The target was a baseplate protein, with this sequence: MSDLEIKIKNDNGELVVKECKSLTVRDYRNYLIMQDELAKGDDPEHVKLDKQLTFMASLFEGLTVDMLYDKYNMYELNNALANLYVKLIGGEPEDPKETT

Its binding site lay across a group of helices and the loop that follows the last of them. The starting design was an 87-residue minibinder: SNRPVEELTREEKREHIEEAVERYVREFGGQNEKLGKFPAEEAAKSEEAIREAYQFFGQYLLNNPPRSLREAVLLARVINRLSAYLQ

A model of the two together, with the target as the first chain:
Amino acid sequence: MSDLEIKIKNDNGELVVKECKSLTVRDYRNYLIMQDELAKGDDPEHVKLDKQLTFMASLFEGLTVDMLYDKYNMYELNNALANLYVKLIGGEPEDPKETT
Amino acid sequence: SNRPVEELTREEKREHIEEAVERYVREFGGQNEKLGKFPAEEAAKSEEAIREAYQFFGQYLLNNPPRSLREAVLLARVINRLSAYLQ
């Protein structure tokens, strides 16, 4: 599985598919920068969330931070972030409909 | 291959949660004090314990994005299994 996709509602309430771009070494570098900033523990929790959602939106064409805040629930968001981080480090996320 | 999640009983789902949480805490608990203290053996024994685990690991992800591929995969497994149970 080489591509990461998410399904999310647009402003018309329609479920659309957003695809993760081809991830680059620069994207991984930006992840490392974000990781270091979050690990310091200086930011309020809402700022940590803002940073992660801004980073995620930058990797999916047509995805905005507002869509993530307004159209996802916390279960969808946590799953998407966790799977994105697997992909960023060079792995393949597990199919959420399967178990080991 | 693995069975689909929708075919599992709630008890089987709790067992899968317990396995994922115990494995993650065992392998990575030494690098974070709060993670090392997390009561992994109790995480799936009740609906309340599972909600508490979900709150803990959701916050943990926000504060501790994974550093290695193995950590990322195991943490995603924990998050995905907890989320699938609670939806």

All structures and binding changes described here came from computational prediction, and none was measured experimentally.

The binder met the target through its third and fourth helices and the loop between them. They covered nonpolar and aromatic target residues, including L49, Y75, A82, Y85 and V86, along with charged ones such as E45, K48 and E94. Each variant made one swap in the running best and was compared with it.

The first swap, N63S at the end of helix 3, was predicted to weaken binding. The asparagine had rested against target K48 and hydrogen-bonded to it, whereas serine only grazed that residue and its neighbors. Serine can form hydrogen bonds too, but it was probably too short to span this gap.

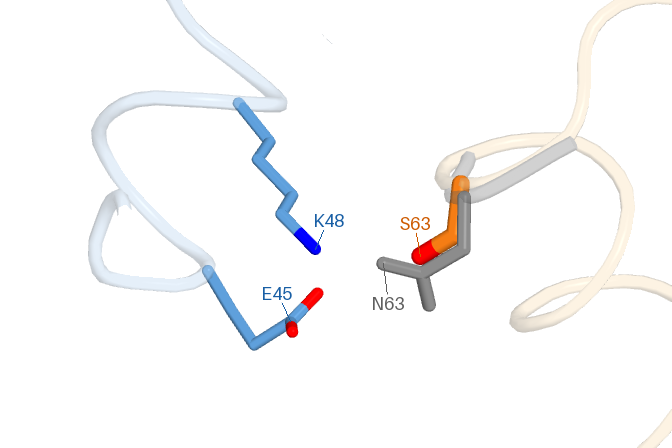
Binder swap N63S near target E45 and K48, with the old side chain in gray, the new one in orange and target residues in blue. These views use one predicted model apiece and draw its polar contacts as dashes; only those that persist from model to model count as bonds in the text.

V73P, in helix 4, was predicted to be deleterious. Valine had packed against target V86, which proline scarcely reached, and binder L69 lost its contact with target G91. Proline lacks a backbone amide hydrogen, so it may also have disturbed the helix.

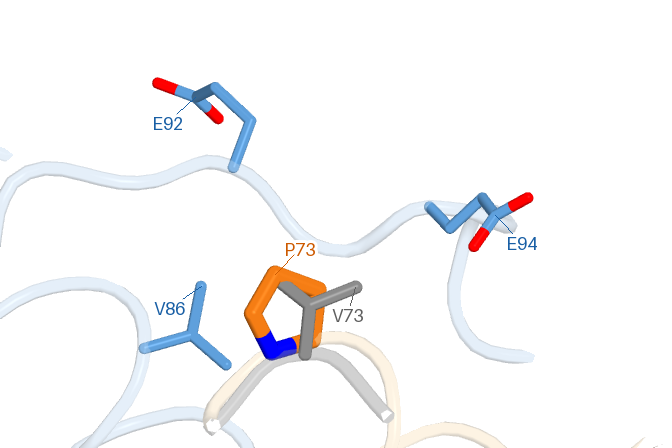
Binder swap V73P with target V86, E92 and E94.

With L61V in helix 3, binding was predicted to weaken. Leucine had touched target A82 and Y85, but valine kept only Y85, and the hydrogen bond from binder N63 to target K48 disappeared. Both side chains are hydrophobic, which suggests that reach and shape made the difference.

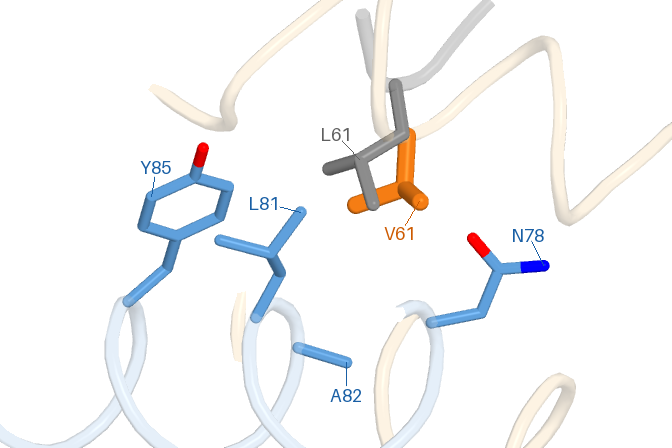
Binder swap L61V among target N78, L81, A82 and Y85.

The helix 4 swap A76Y was predicted to weaken binding. Tyrosine retained alanine's contact with target A82 and added N83 and E94, while binder N80 switched its hydrogen bond from target N83 to N79. The ring may have crowded a spot suited to a small residue, so touching more of the target did not mean fitting better.

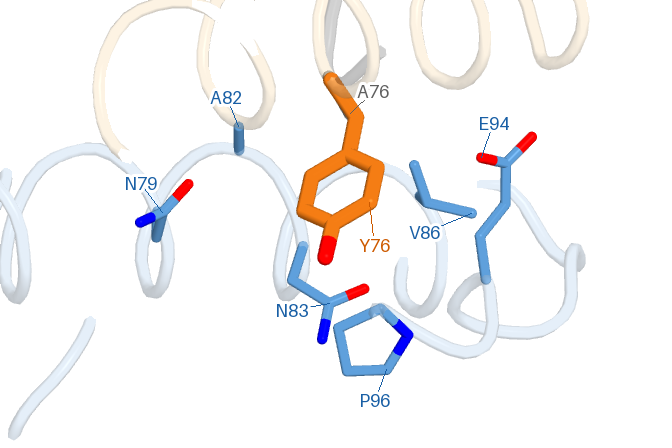
Binder swap A76Y with nearby target residues, including N79, A82, N83 and E94.

L62M, in helix 3, was predicted to be neutral and was not kept. Methionine preserved the packing against target L49 and the hydrogen bond from its own backbone to target Q52. It also reached target L77 and L81, with no evident benefit.

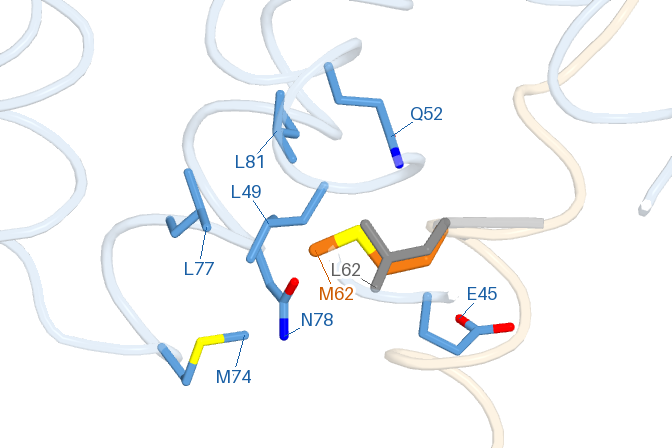
Binder swap L62M with target residues including L49, Q52, L77 and L81.

In helix 1, H16E left predicted binding essentially unchanged. Histidine had no consistent partner on the target, while glutamate lay against target T99 but formed no salt bridge with its new charge. The starting design remained the running best.

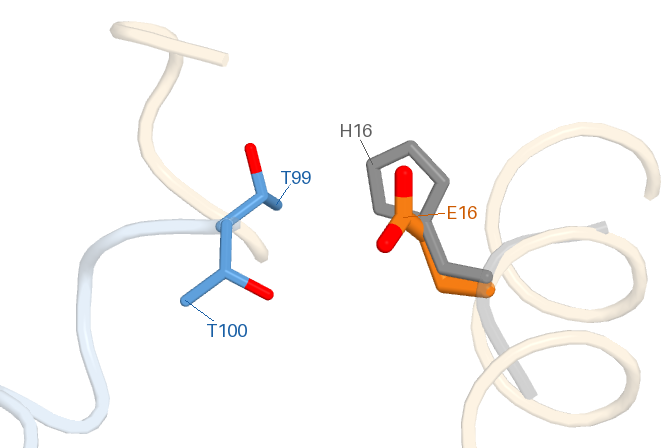
Binder swap H16E beside target T99 and T100.

N80L, in helix 4, was predicted to strengthen binding and became the running best. It traded a hydrogen bond to target N83 for packing against target N79, E94 and P96. Leucine plausibly offered a better nonpolar surface for the proline ring in the target's C-terminal tail. Binder V5 and L8 also settled against target E98 and T99, and binder Q59 hydrogen-bonded to target E45. Those extra contacts had appeared in neutral variants too, so they seem unlikely to explain the gain alone.

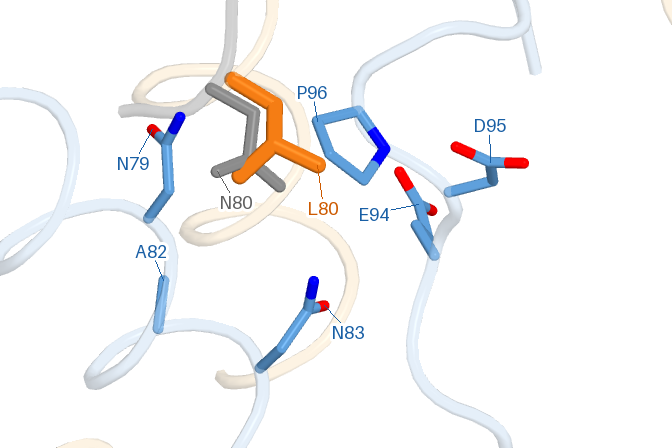
Binder swap N80L with target residues including N79, N83, E94 and P96.

P66S, in the loop between helices 3 and 4, was predicted to weaken binding sharply. Proline had packed against target Y85 while its backbone hydrogen-bonded to target Y31 and Q35. Serine kept only the bond to Y31, the binder shifted on the target, and binder R3 and V5 lost backbone hydrogen bonds to the tail. The rigid proline ring probably held the loop in a shape that helped seat the whole binder.

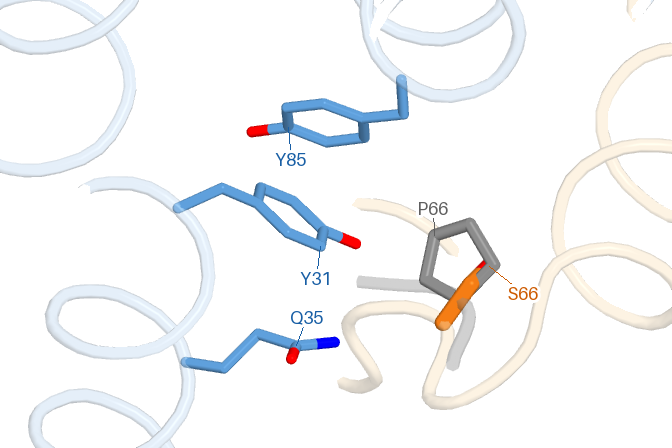
Binder swap P66S with target Y31, Q35 and Y85.

Near the start of helix 4, L69H was predicted to be deleterious. Leucine had lain against target G91, whereas histidine lay against G90, and binder R3 and V5 lost their backbone bonds to the tail. Glycine has no side chain, so packing here is against backbone, which leucine may have fitted better than a polar ring did.

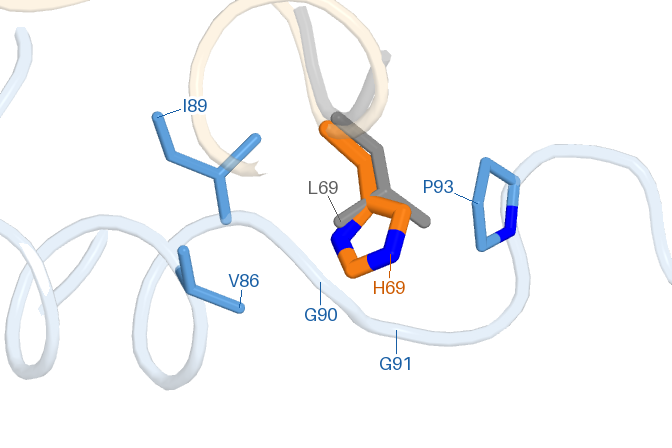
Binder swap L69H with target V86, I89, G90, G91 and P93.

The V73W variant was predicted to bind more weakly. Tryptophan maintained this helix 4 position's contact with target V86 and added a hydrogen bond to the backbone of target E92. However, binder R3, L8 and H16 lost contacts with target T99, perhaps because the bulky ring displaced the tail. Together with V73P, this suggested a need for a modest side chain on an ordinary helical backbone.

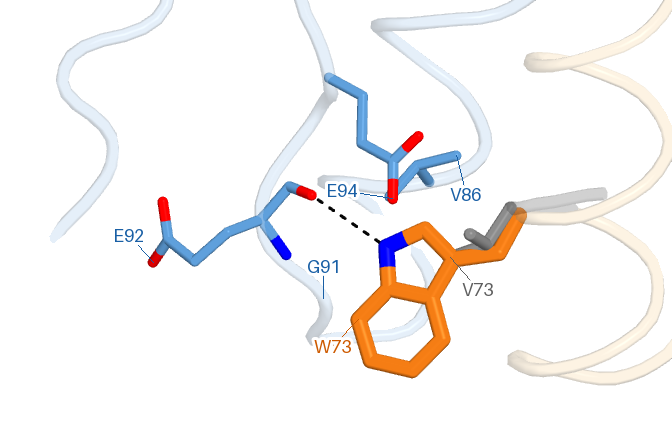
Binder swap V73W with target V86, G91, E92 and E94.

Q59R, in helix 3, was predicted to be beneficial and joined N80L in the running best. Glutamine's hydrogen bond to target E45 became a salt bridge, and binder L62 gained packing against target E45 and K48. The likely advantage was a long, positively charged side chain placed where an acidic partner was already within reach.

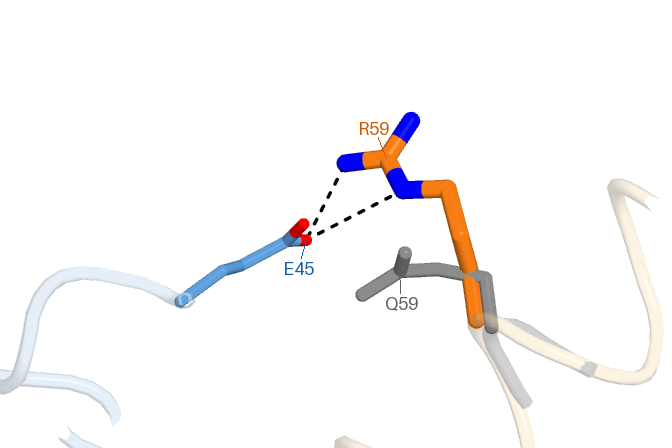
Binder swap Q59R beside target E45.

At position 61 in helix 3, L61Q was predicted to weaken binding. Glutamine kept leucine's contacts with target A82 and Y85, added L81, and hydrogen-bonded to the backbone of target N78 and A82. Meanwhile, binder Y54 rearranged its hydrogen bonds and binder R3 lost those to target T99. The new bonds may not have repaid the cost of burying a polar amide among largely nonpolar neighbors.

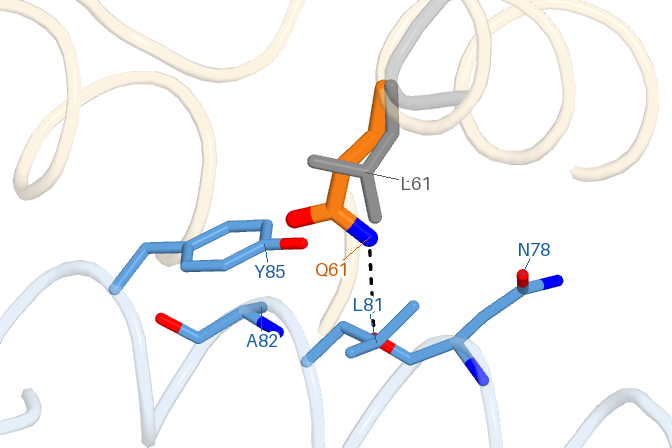
Binder swap L61Q among target N78, L81, A82 and Y85.

Q87H, at the binder's C-terminus, was predicted to be strongly deleterious. Both side chains rested on target Y75, so the local contacts did not explain the drop. Farther away, binder Y54 lost its hydrogen bond to the backbone of target M74, and binder L62 lost its packing against target E45 and K48.

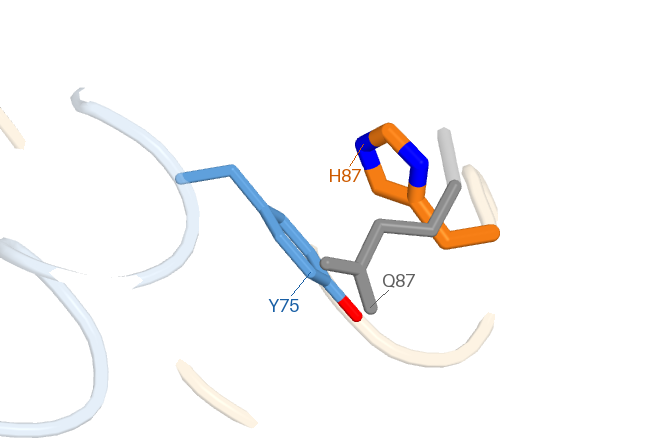
Binder swap Q87H beside target Y75.

In the binder's N-terminal loop, R3N was predicted to weaken binding. Arginine had hydrogen-bonded through its backbone to target T99, while asparagine made no lasting contact, and the backbone bond between binder V5 and target K97 also vanished. Because asparagine has the same backbone groups, the side chain presumably acted indirectly, by influencing how the loop lay.

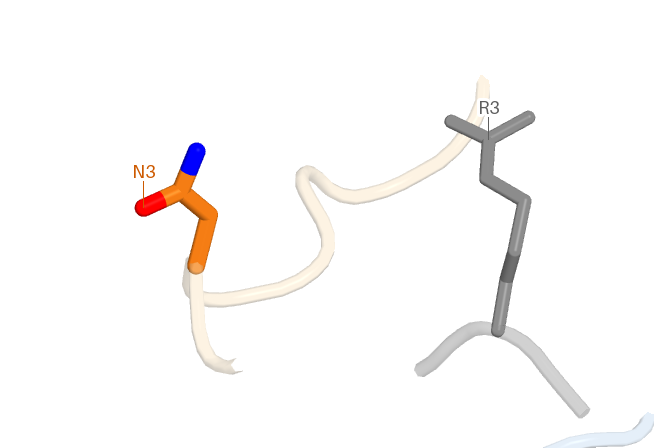
Binder swap R3N, with the old binder overlaid on the new pose and no target residue near enough to draw.

L61Y, back in helix 3, was predicted to weaken binding greatly. Tyrosine still touched target Y85 but exchanged A82 for L81, and binder P65 lost its own contact with Y85. The ring may have been too large for the space. With smaller, polar and aromatic replacements all faring worse, leucine appeared to match this spot in both size and chemistry.

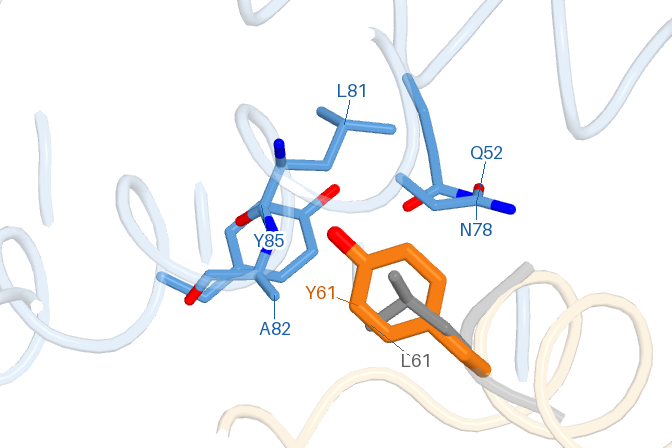
Binder swap L61Y with target Q52, N78, L81, A82 and Y85.

The helix 3 swap G58A was predicted to strengthen binding and was carried into the running best. Alanine, like glycine, only brushed target N78, although binder S83 gained packing against target Y75. Direct contacts therefore explained little. Alanine favors helices much more than glycine does, so it may have steadied the helix carrying binder R59, L61 and L62.

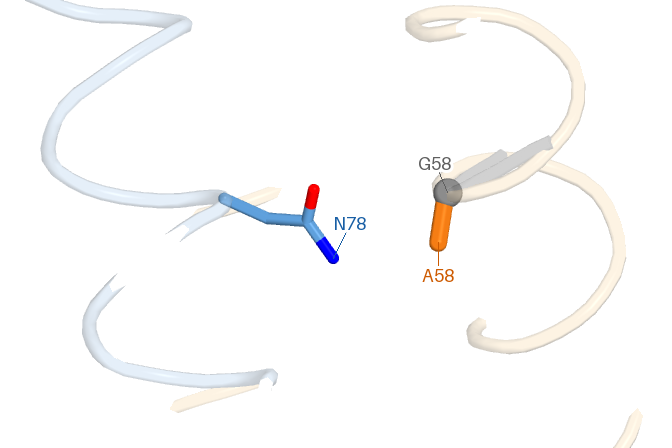
Binder swap G58A beside target N78.

For L62V in helix 3, the predicted effect was neutral, and leucine stayed. Valine gave up target E45 but still packed against target K48 and L49, and its backbone kept the bond to target Q52. As with methionine, a different hydrophobic shape seemed acceptable here.

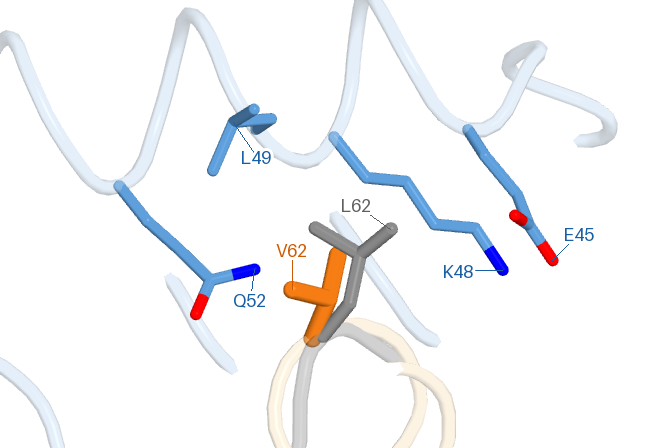
Binder swap L62V with target E45, K48, L49 and Q52.

At the same position, L62A was predicted to be deleterious. Alanine lost the packing against target E45, K48 and L49 and the backbone bond to Q52, while binder N63 lost a hydrogen bond to target E45. Leucine, methionine and valine had all reached L49, so a lone methyl group probably fell below the size needed.

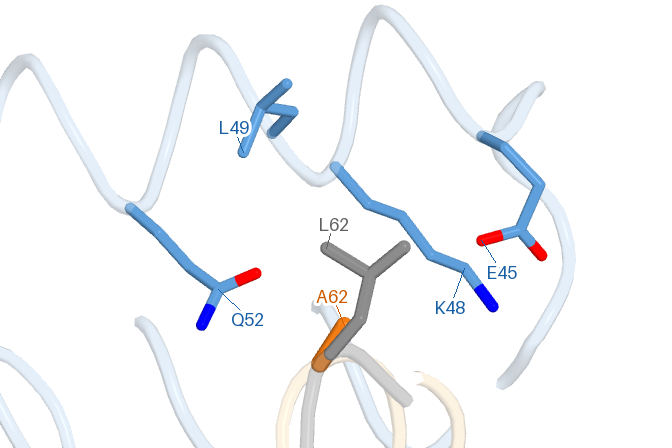
Binder swap L62A with target E45, K48, L49 and Q52.

The best design overall combined G58A, Q59R and N80L. It had a confidently modelled interface and was predicted to bind far more strongly than the start. Its sequence was: SNRPVEELTREEKREHIEEAVERYVREFGGQNEKLGKFPAEEAAKSEEAIREAYQFFARYLLNNPPRSLREAVLLARVILRLSAYLQ

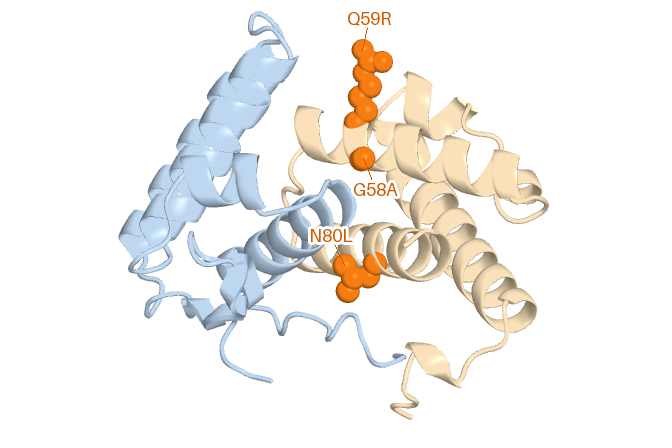
The final complex, with the target in pale blue, the binder in pale orange and the side chains from G58A, Q59R and N80L as orange spheres.

Against this target, the predictions favored a binder with closely fitted hydrophobic side chains flanked by polar ones of sufficient reach. On helix 3, that meant leucine at 61 against target A82 and Y85, and a hydrophobic residue larger than alanine at 62 against target L49. Around them, the preferred residues were alanine at 58, arginine at 59 for target E45, and asparagine at 63 for target E45 and K48. The following loop fared best with proline at 66, facing target Y31, Q35 and Y85.

On helix 4, the predictions favored leucine at 69, valine at 73, a small alanine at 76 and leucine at 80 against target P96. They also favored keeping binder Q87 beside target Y75 and binder R3 along the target's tail. Binder Y54, P65 and R77 contacted the target as well, but were never varied. The swaps to avoid were large rings at 61, 73 or 76, valine or glutamine at 61, very short side chains at 62 or 63, serine at 66, proline at 73, histidine at 69 or 87, and asparagine at 3. Several of these added local contacts while others were lost elsewhere, so a side chain was best judged by its predicted effect on the whole interface.